# Mutating a nanobody against 14 kDa phosphohistidine phosphatase

The target was the 14 kDa phosphohistidine phosphatase from Lophotrochozoa.

Target sequence: MAVHTVASCQAVVTETMPGKTAPVNPKLAQVPTVQIDASGTFKYILCKIYEGNNTSDYKYIVRGTADANFHADIYDYLDANLEAEGISCECVGGGKITHDPENKSITIFGKSQAYGPANHATTAGLLEEHFSDYTSITWSD

Starting nanobody, numbered sequentially along the chain: QVQLQESGGGLVQPGGSLRLSCAASGSTFGITAMGWYRQPPGKQREWVATIFRGGSTFYADSVKGRFAISRDNAKNTVYLQMNDLKPEDTAVYYCNAGRGKTLSWGQGTQVTVSS

Folding the sequences together gives this model.
Amino acid sequence: MAVHTVASCQAVVTETMPGKTAPVNPKLAQVPTVQIDASGTFKYILCKIYEGNNTSDYKYIVRGTADANFHADIYDYLDANLEAEGISCECVGGGKITHDPENKSITIFGKSQAYGPANHATTAGLLEEHFSDYTSITWSD
Amino acid sequence: QVQLQESGGGLVQPGGSLRLSCAASGSTFGITAMGWYRQPPGKQREWVATIFRGGSTFYADSVKGRFAISRDNAKNTVYLQMNDLKPEDTAVYYCNAGRGKTLSWGQGTQVTVSS
Repeated sequence: MAVHTVASCQAVVTETMPGKTAPVNPKLAQVPTVQIDASGTFKYILCKIYEGNNTSDYKYIVRGTADANFHADIYDYLDANLEAEGISCECVGGGKITHDPENKSITIFGKSQAYGPANHATTAGLLEEHFSDYTSITWSD
Repeated sequence: QVQLQESGGGLVQPGGSLRLSCAASGSTFGITAMGWYRQPPGKQREWVATIFRGGSTFYADSVKGRFAISRDNAKNTVYLQMNDLKPEDTAVYYCNAGRGKTLSWGQGTQVTVSS
């Protein structure tokens, strides 16, 4: 719930904000927060990005596509492109997304074999902000 | 090793169209994604579009609906169809390709949109 400092750690989310509503480093702000396939069921990763070694000023991003055989395939391309721009990228877990745009719904579940489960509640918060007209965004472990 | 060569840049009037090509050669097996980036004059390079091996595509908001990325697997070539071009689209356009942890870049092609 709280931006960075939850009062007594509500446990709604970690110390991270969904999408970090406060101004972040402009370089990070230009990186799209959400990029997922328009429909279907596919692998996704949740990543923490920051400039150089400044790990205290960061943003979460979501990436998902059916065209990746493994979560690492999504990560490797993302990381290589961000590194070229001086942006560090840390995969903090993965899973799957079922995106049903006809019913305006998203379901988040599962885990990455390589990276373990993402905090799906964090992912859901980012997707709710991105898909503000959706009626159902849910997750399970 | 993957080598990338862009082509198709040039001078075009606002509202016009261009199609960029990016031909991949060398060790092209295992390329998982290819993308287009651009560097406007005096600005940092920015992402334009990505295509994954299976055909999923993603676009920057500034080009969505005007640009289309596509792939010809037989030719190992990715295209960027750019329609309704605006002066803001003036940039050097770069293609890249991801293969495992390795990212390969082309040399770039200049696109200039000017009346």

All structures and binding outcomes described here were computational predictions, and none was measured.

## Gly54→Pro/Ser56→Arg/Leu103→Val

In the binder's CDR2, Gly54 grazed target Asp67, and Ser56 hydrogen-bonded to target Asp37, Thr65 and Asp67. Leu103, in CDR3, rested on the target's helical Tyr77, Ala80 and Asn81. The modelling suggested that this candidate may well bind less tightly than the starting design, which remained the incumbent.

Pro54 packed against Asp67, Arg56 formed a salt bridge with Asp37, and binder Gln44 reached target Lys27. These gains perhaps failed to offset the loss of serine's side-chain hydrogen bonds and of leucine's contact with Asn81.

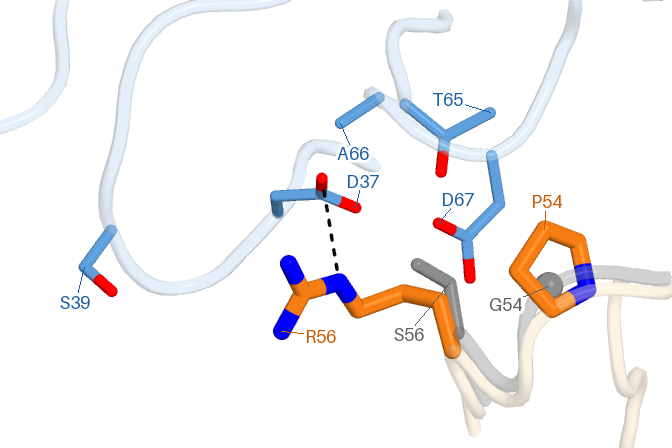
Ser56→Arg and Gly54→Pro near target Asp37, Thr65 and Asp67, with old side chains gray, new ones orange and target residues blue. These views use one predicted model apiece and draw its polar contacts as dashes; the text counts only contacts that most of the models share.

## Thr50→Tyr

Thr50, in CDR2, lay against target Tyr77. In the computational screen, Thr50→Tyr was predicted to strengthen binding greatly, and the candidate became the incumbent.

Tyrosine kept that contact and extended to target Gln35, adding packing and a hydrogen bond. Its long, hydroxyl-tipped ring probably helped by linking the target's helix to a nearby strand.

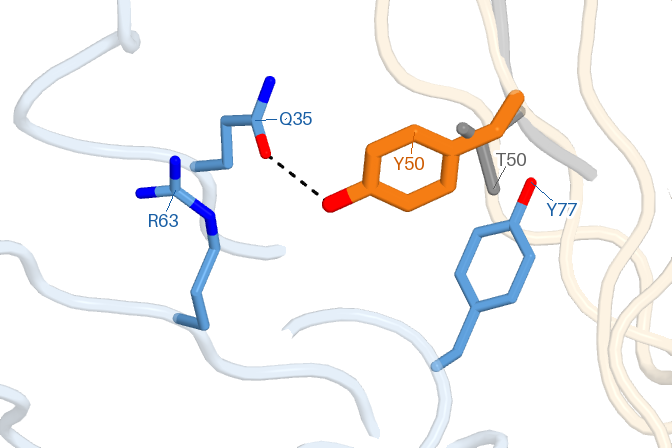
Thr50→Tyr with target Gln35, Arg63 and Tyr77.

## Thr28→Val

Thr28, in CDR1, had no consistent contact with the target. With valine there, the binder was expected to grip about as well as the incumbent, which was retained.

Valine likewise found no partner, so replacing a hydroxyl with a methyl probably mattered little. Elsewhere, binder Phe58 lost contact with target Thr65.

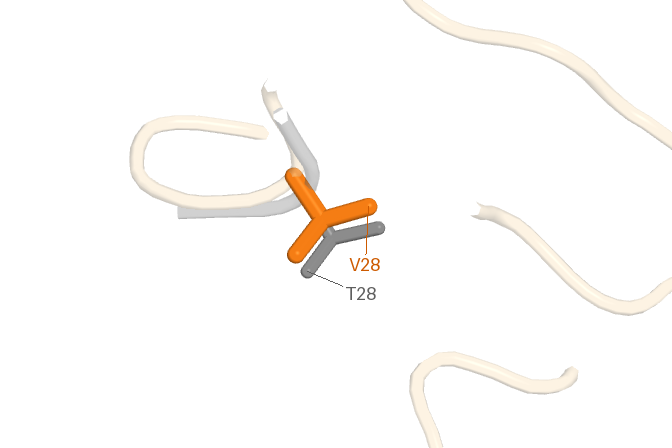
Thr28→Val, with no target residue close enough to be drawn.

## Gly35→Ser/Gly54→Asn/Gly98→Asp

Gly35, in CDR1, hydrogen-bonded through its backbone to target Tyr77. Gly54 brushed target Asp67, and Gly98, in CDR3, brushed Tyr77. This candidate was predicted to bind far less tightly than the incumbent and was discarded.

No reliable complex emerged. New side chains may have crowded Tyr77, or Asp98 may have repelled target Asp76, but the effects could not be separated.

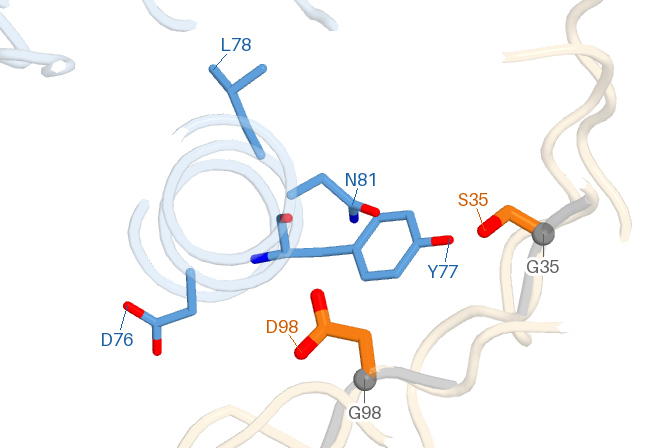
Gly98→Asp and Gly35→Ser overlaid on the incumbent's pose, near target Asp76, Tyr77 and Asn81.

## Gly98→Leu

The next candidate changed only Gly98, at the fringe of target Tyr77. The mutation was predicted to weaken binding sharply and was not kept.

Leucine packed against target Asp76 and Tyr77, and binder Phe52 also gained contact with Tyr77, so the contacts did not explain the decline. The loop may have needed glycine's small size or backbone freedom.

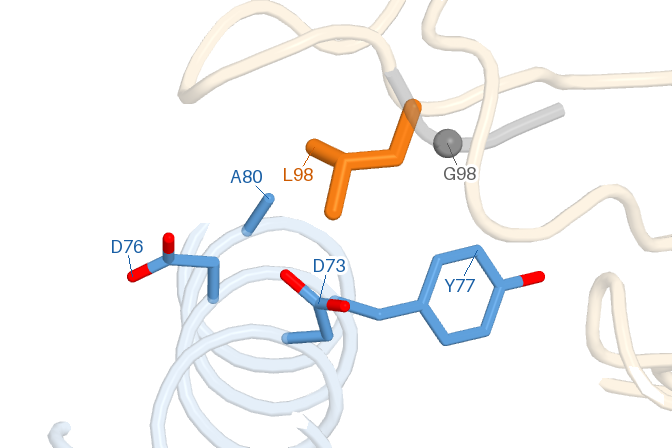
Gly98→Leu beside target Asp73, Asp76, Tyr77 and Ala80.

## Gly54→Asn/Gly98→Trp/Leu103→Arg

The two glycines lightly touched target Asp67 and Tyr77, respectively, while Leu103 covered Tyr77, Ala80 and Asn81. With these mutations, the binder's predicted grip was much poorer, and the incumbent stood.

The candidate could not be placed with confidence. Bulk at position 98 was again a suspect, as was a charge replacing leucine against the helix.

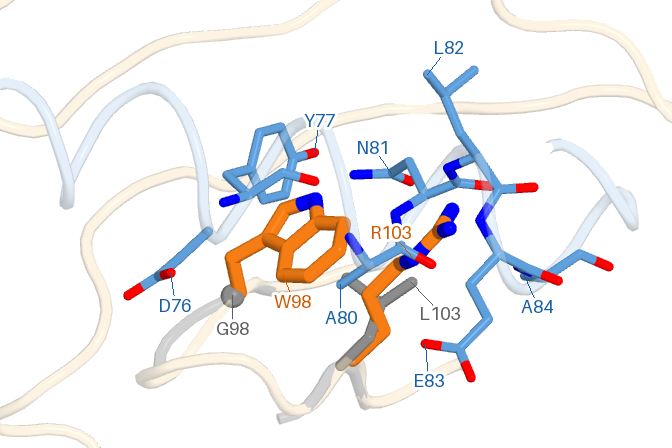
Leu103→Arg and Gly98→Trp overlaid on the incumbent's pose, near target Asp76, Tyr77, Ala80 and Asn81.

## Phe52→Arg

Phe52, in CDR2, packed against target Thr65 and Asp67. Taken alone, Phe52→Arg was expected to bind far less tightly than the incumbent, and it was rejected.

No dependable pose was found. Although arginine could in principle pair with Asp67, the site appeared to favor a broad aromatic surface over a flexible, charged chain.

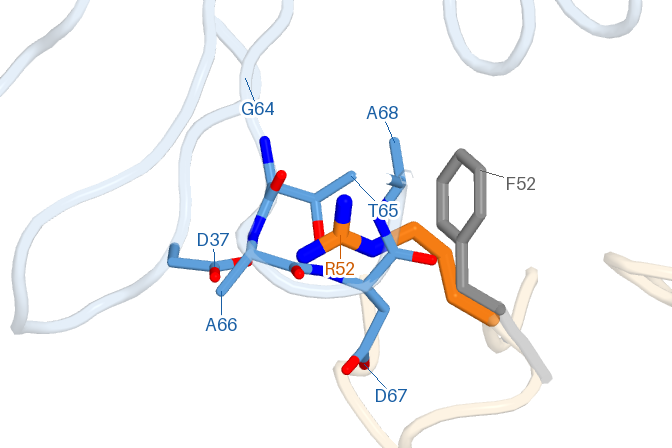
Phe52→Arg overlaid on the incumbent's pose, near target Asp37, Thr65 and Asp67.

## Tyr50→Phe/Phe52→Leu/Leu103→Asp

Tyr50 bridged target Gln35 and Tyr77, Phe52 lay on Thr65 and Asp67, and Leu103 met the helix around Ala80. The screen predicted a severe weakening of binding, leaving the incumbent in place.

The binding mode was unresolved. The candidate had lost a hydrogen-bonding hydroxyl and an aromatic ring and had put a carboxylate at a packing site, any of which could have been costly.

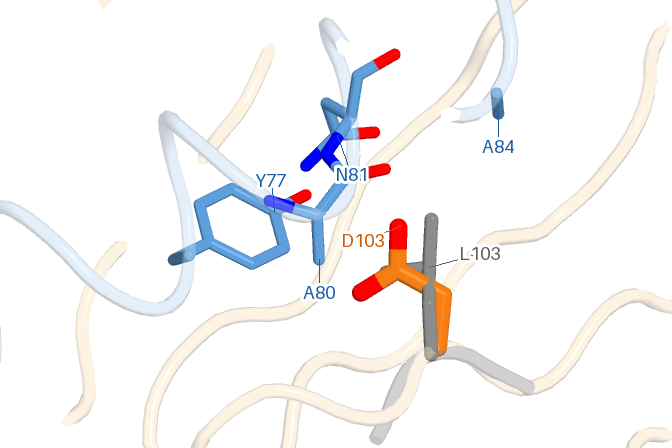
Leu103→Asp overlaid on the incumbent's pose, near target Tyr77, Ala80 and Asn81.

## Tyr50→Trp/Phe58→Ile/Leu103→Ile

Tyr50 and its CDR2 neighbor Phe58 both touched target Gln35, with Phe58 also covering Ile36 and Thr65. Leu103 sat against the helix. So altered, the binder was predicted to grip far worse, and the mutations were dropped.

No trustworthy complex was obtained. All three replacements were hydrophobic, suggesting that shape, or the lost tyrosine hydroxyl, mattered beyond hydrophobicity alone.

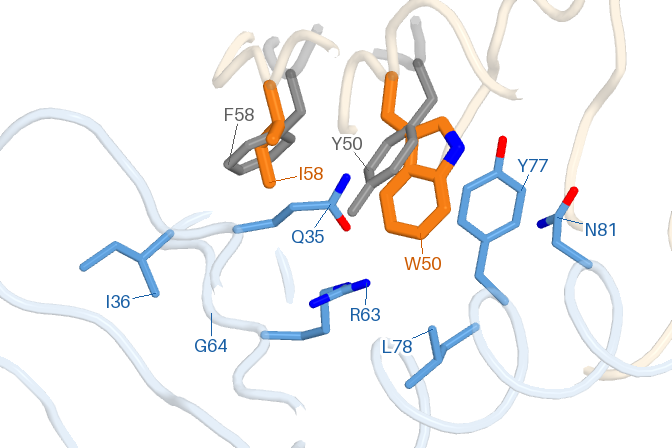
Phe58→Ile and Tyr50→Trp near target Gln35, Ile36 and Tyr77.

## Gly54→Ser/Phe58→Tyr/Lys101→Tyr

Gly54 skimmed target Asp67, Phe58 lay across Gln35, Ile36 and Thr65, and Lys101, in CDR3, formed a salt bridge with Asp76. The calculations indicated that this candidate may well bind much less tightly than the incumbent, which was kept.

Its placement was uncertain. Removing the charge that complemented Asp76 was a plausible cause, although either companion mutation could have contributed.

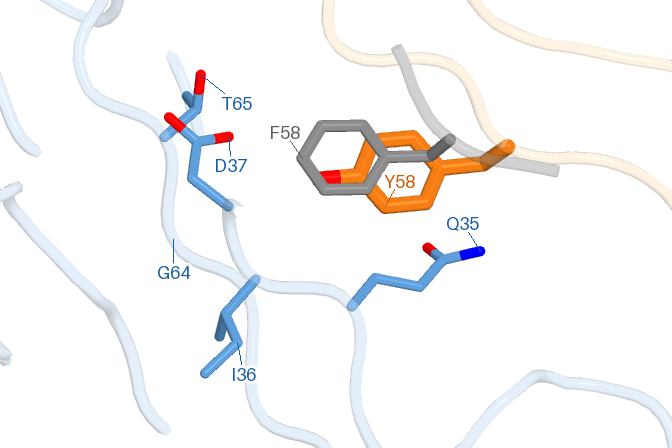
Phe58→Tyr near target Gln35, Ile36, Asp37 and Thr65.

## Thr32→Val

Thr32, in CDR1, made no persistent contact with the target. Thr32→Val was predicted to leave binding essentially unchanged, and it did not displace the incumbent.

Valine only grazed target Asp73, consistent with a peripheral position that tolerated a side chain of similar shape.

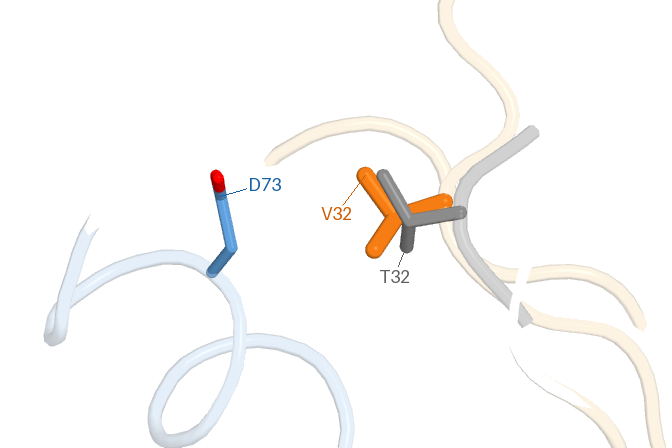
Thr32→Val beside target Asp73.

## Thr32→Val/Tyr50→Thr/Phe52→Trp

In the incumbent, Thr32 had no stable partner, Tyr50 engaged target Gln35 and Tyr77, and Phe52 touched Thr65 and Asp67. With these mutations, the binder was expected to grip better, and all three were carried forward into a new incumbent.

Trp52 kept phenylalanine's contacts and also reached target Ile74 and Tyr77. The restored Thr50 touched only Tyr77, Val32 stayed clear of the target, and binder Phe58 lost Thr65. Since Thr32→Val had appeared neutral and threonine had earlier fared worse than tyrosine, the larger indole, spanning strand, loop and helix, was the likeliest source of the gain. It was not tested alone, however, and may have needed the room left by Thr50.

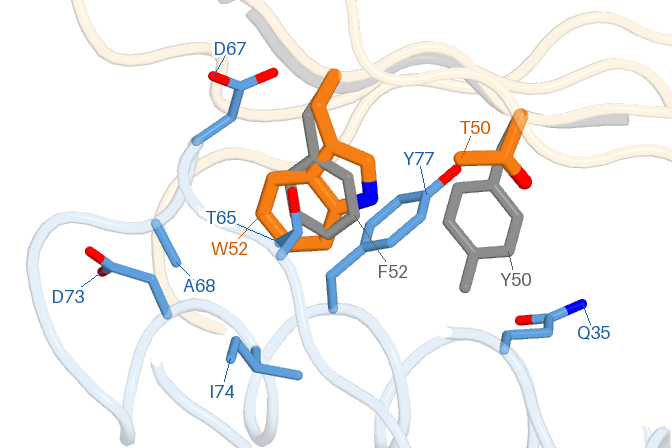
Phe52→Trp and Tyr50→Thr with target Gln35, Thr65, Asp67, Ile74 and Tyr77.

## Ala33→Tyr

Ala33, in CDR1, packed against target Tyr77. Taken alone, Ala33→Tyr was predicted to bind far less tightly than the new incumbent and was set aside.

Tyr33 retained that contact and hydrogen-bonded to target Asn81, while binder Thr50 gained a hydrogen bond to Tyr77 and Phe58 regained Thr65. However, binder Gly35 and Asn96 lost their hydrogen bonds to Tyr77, and Leu103 lost its packing there. The added bulk had probably disrupted the pocket around this target ring.

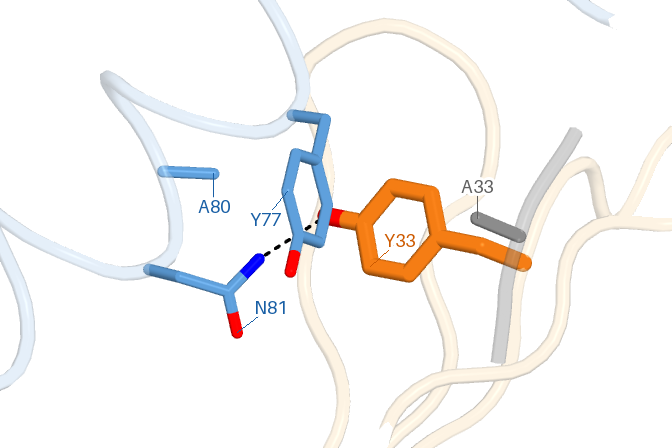
Ala33→Tyr with target Tyr77, Ala80 and Asn81.

## Trp52→Asn

Trp52 covered target Thr65, Asp67, Ile74 and Tyr77. In the screen, Trp52→Asn was predicted to weaken binding markedly, so tryptophan stayed.

No convincing pose resulted. A small amide presumably could not span this surface, in keeping with the poor showing of the other nonaromatic residues tried here.

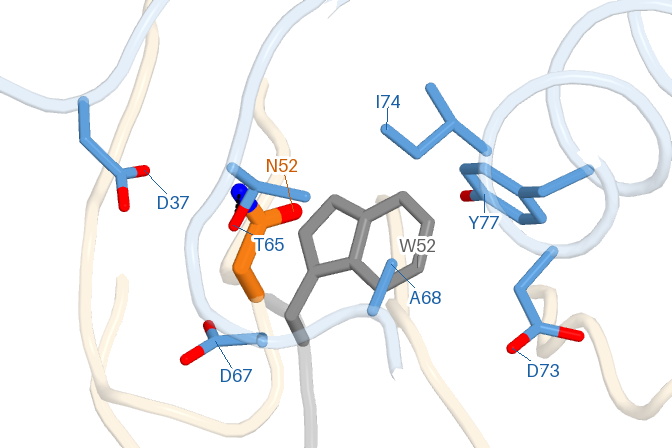
Trp52→Asn overlaid on the incumbent's pose, near target Thr65, Asp67, Ile74 and Tyr77.

## Leu103→Tyr

Leu103 still rested on target Tyr77, Ala80 and Asn81. With tyrosine in its place, the binder's computed grip was much worse, and the incumbent was retained.

The complex could not be modelled reliably. A rigid ring may have fitted the helix poorly, and every candidate that replaced this leucine had fared worse, although only this one isolated the position.

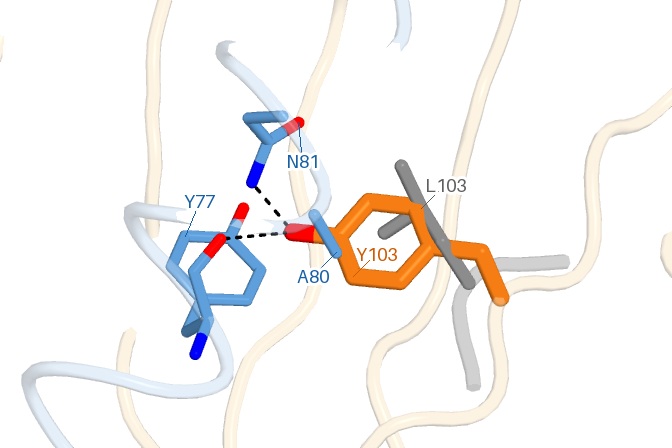
Leu103→Tyr overlaid on the incumbent's pose, near target Tyr77, Ala80 and Asn81.

## The final design and the target's preferences

The best design differed from the start only by Thr32→Val/Phe52→Trp. It was predicted to bind far better, through a confidently modelled interface.

Final sequence: QVQLQESGGGLVQPGGSLRLSCAASGSTFGIVAMGWYRQPPGKQREWVATIWRGGSTFYADSVKGRFAISRDNAKNTVYLQMNDLKPEDTAVYYCNAGRGKTLSWGQGTQVTVSS

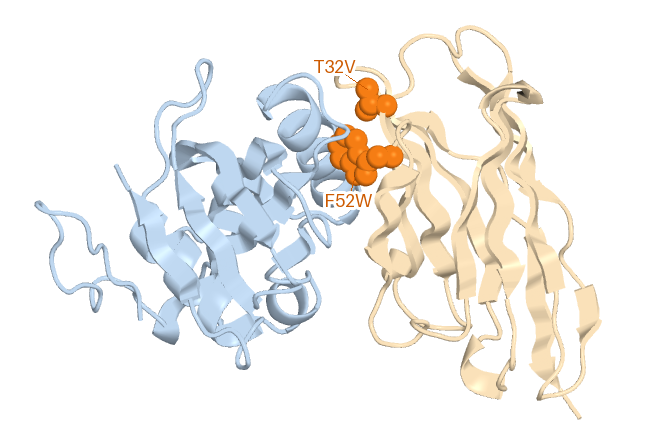
The final complex, with the target pale blue, the binder pale orange and the side chains that differ from the start as orange spheres.

The predictions favored a close fit around target Tyr77, with small binder residues at Ala33, Gly35 and Gly98, hydrogen bonds from the Gly35 backbone and Asn96, and packing from Leu103. They also favored a large CDR2 aromatic reaching that ring, either Tyr50 alongside Phe52 or, better, Trp52 alongside Thr50.

Around this center, the preferred design kept Ser56 hydrogen-bonded to target Asp37, Thr65 and Asp67, Phe58 against Gln35 and Ile36, and Lys101 paired with Asp76, although none of the three was mutated alone. In the unaltered framework, binder Tyr37 met Asn81, Arg45 paired with Glu85, and Trp47 covered Pro32 and Gln35. Binder positions 28 and 32 accepted either threonine or valine. The predictions argued against bulk at positions 33 and 98, nonaromatic residues at 52, and replacing Leu103.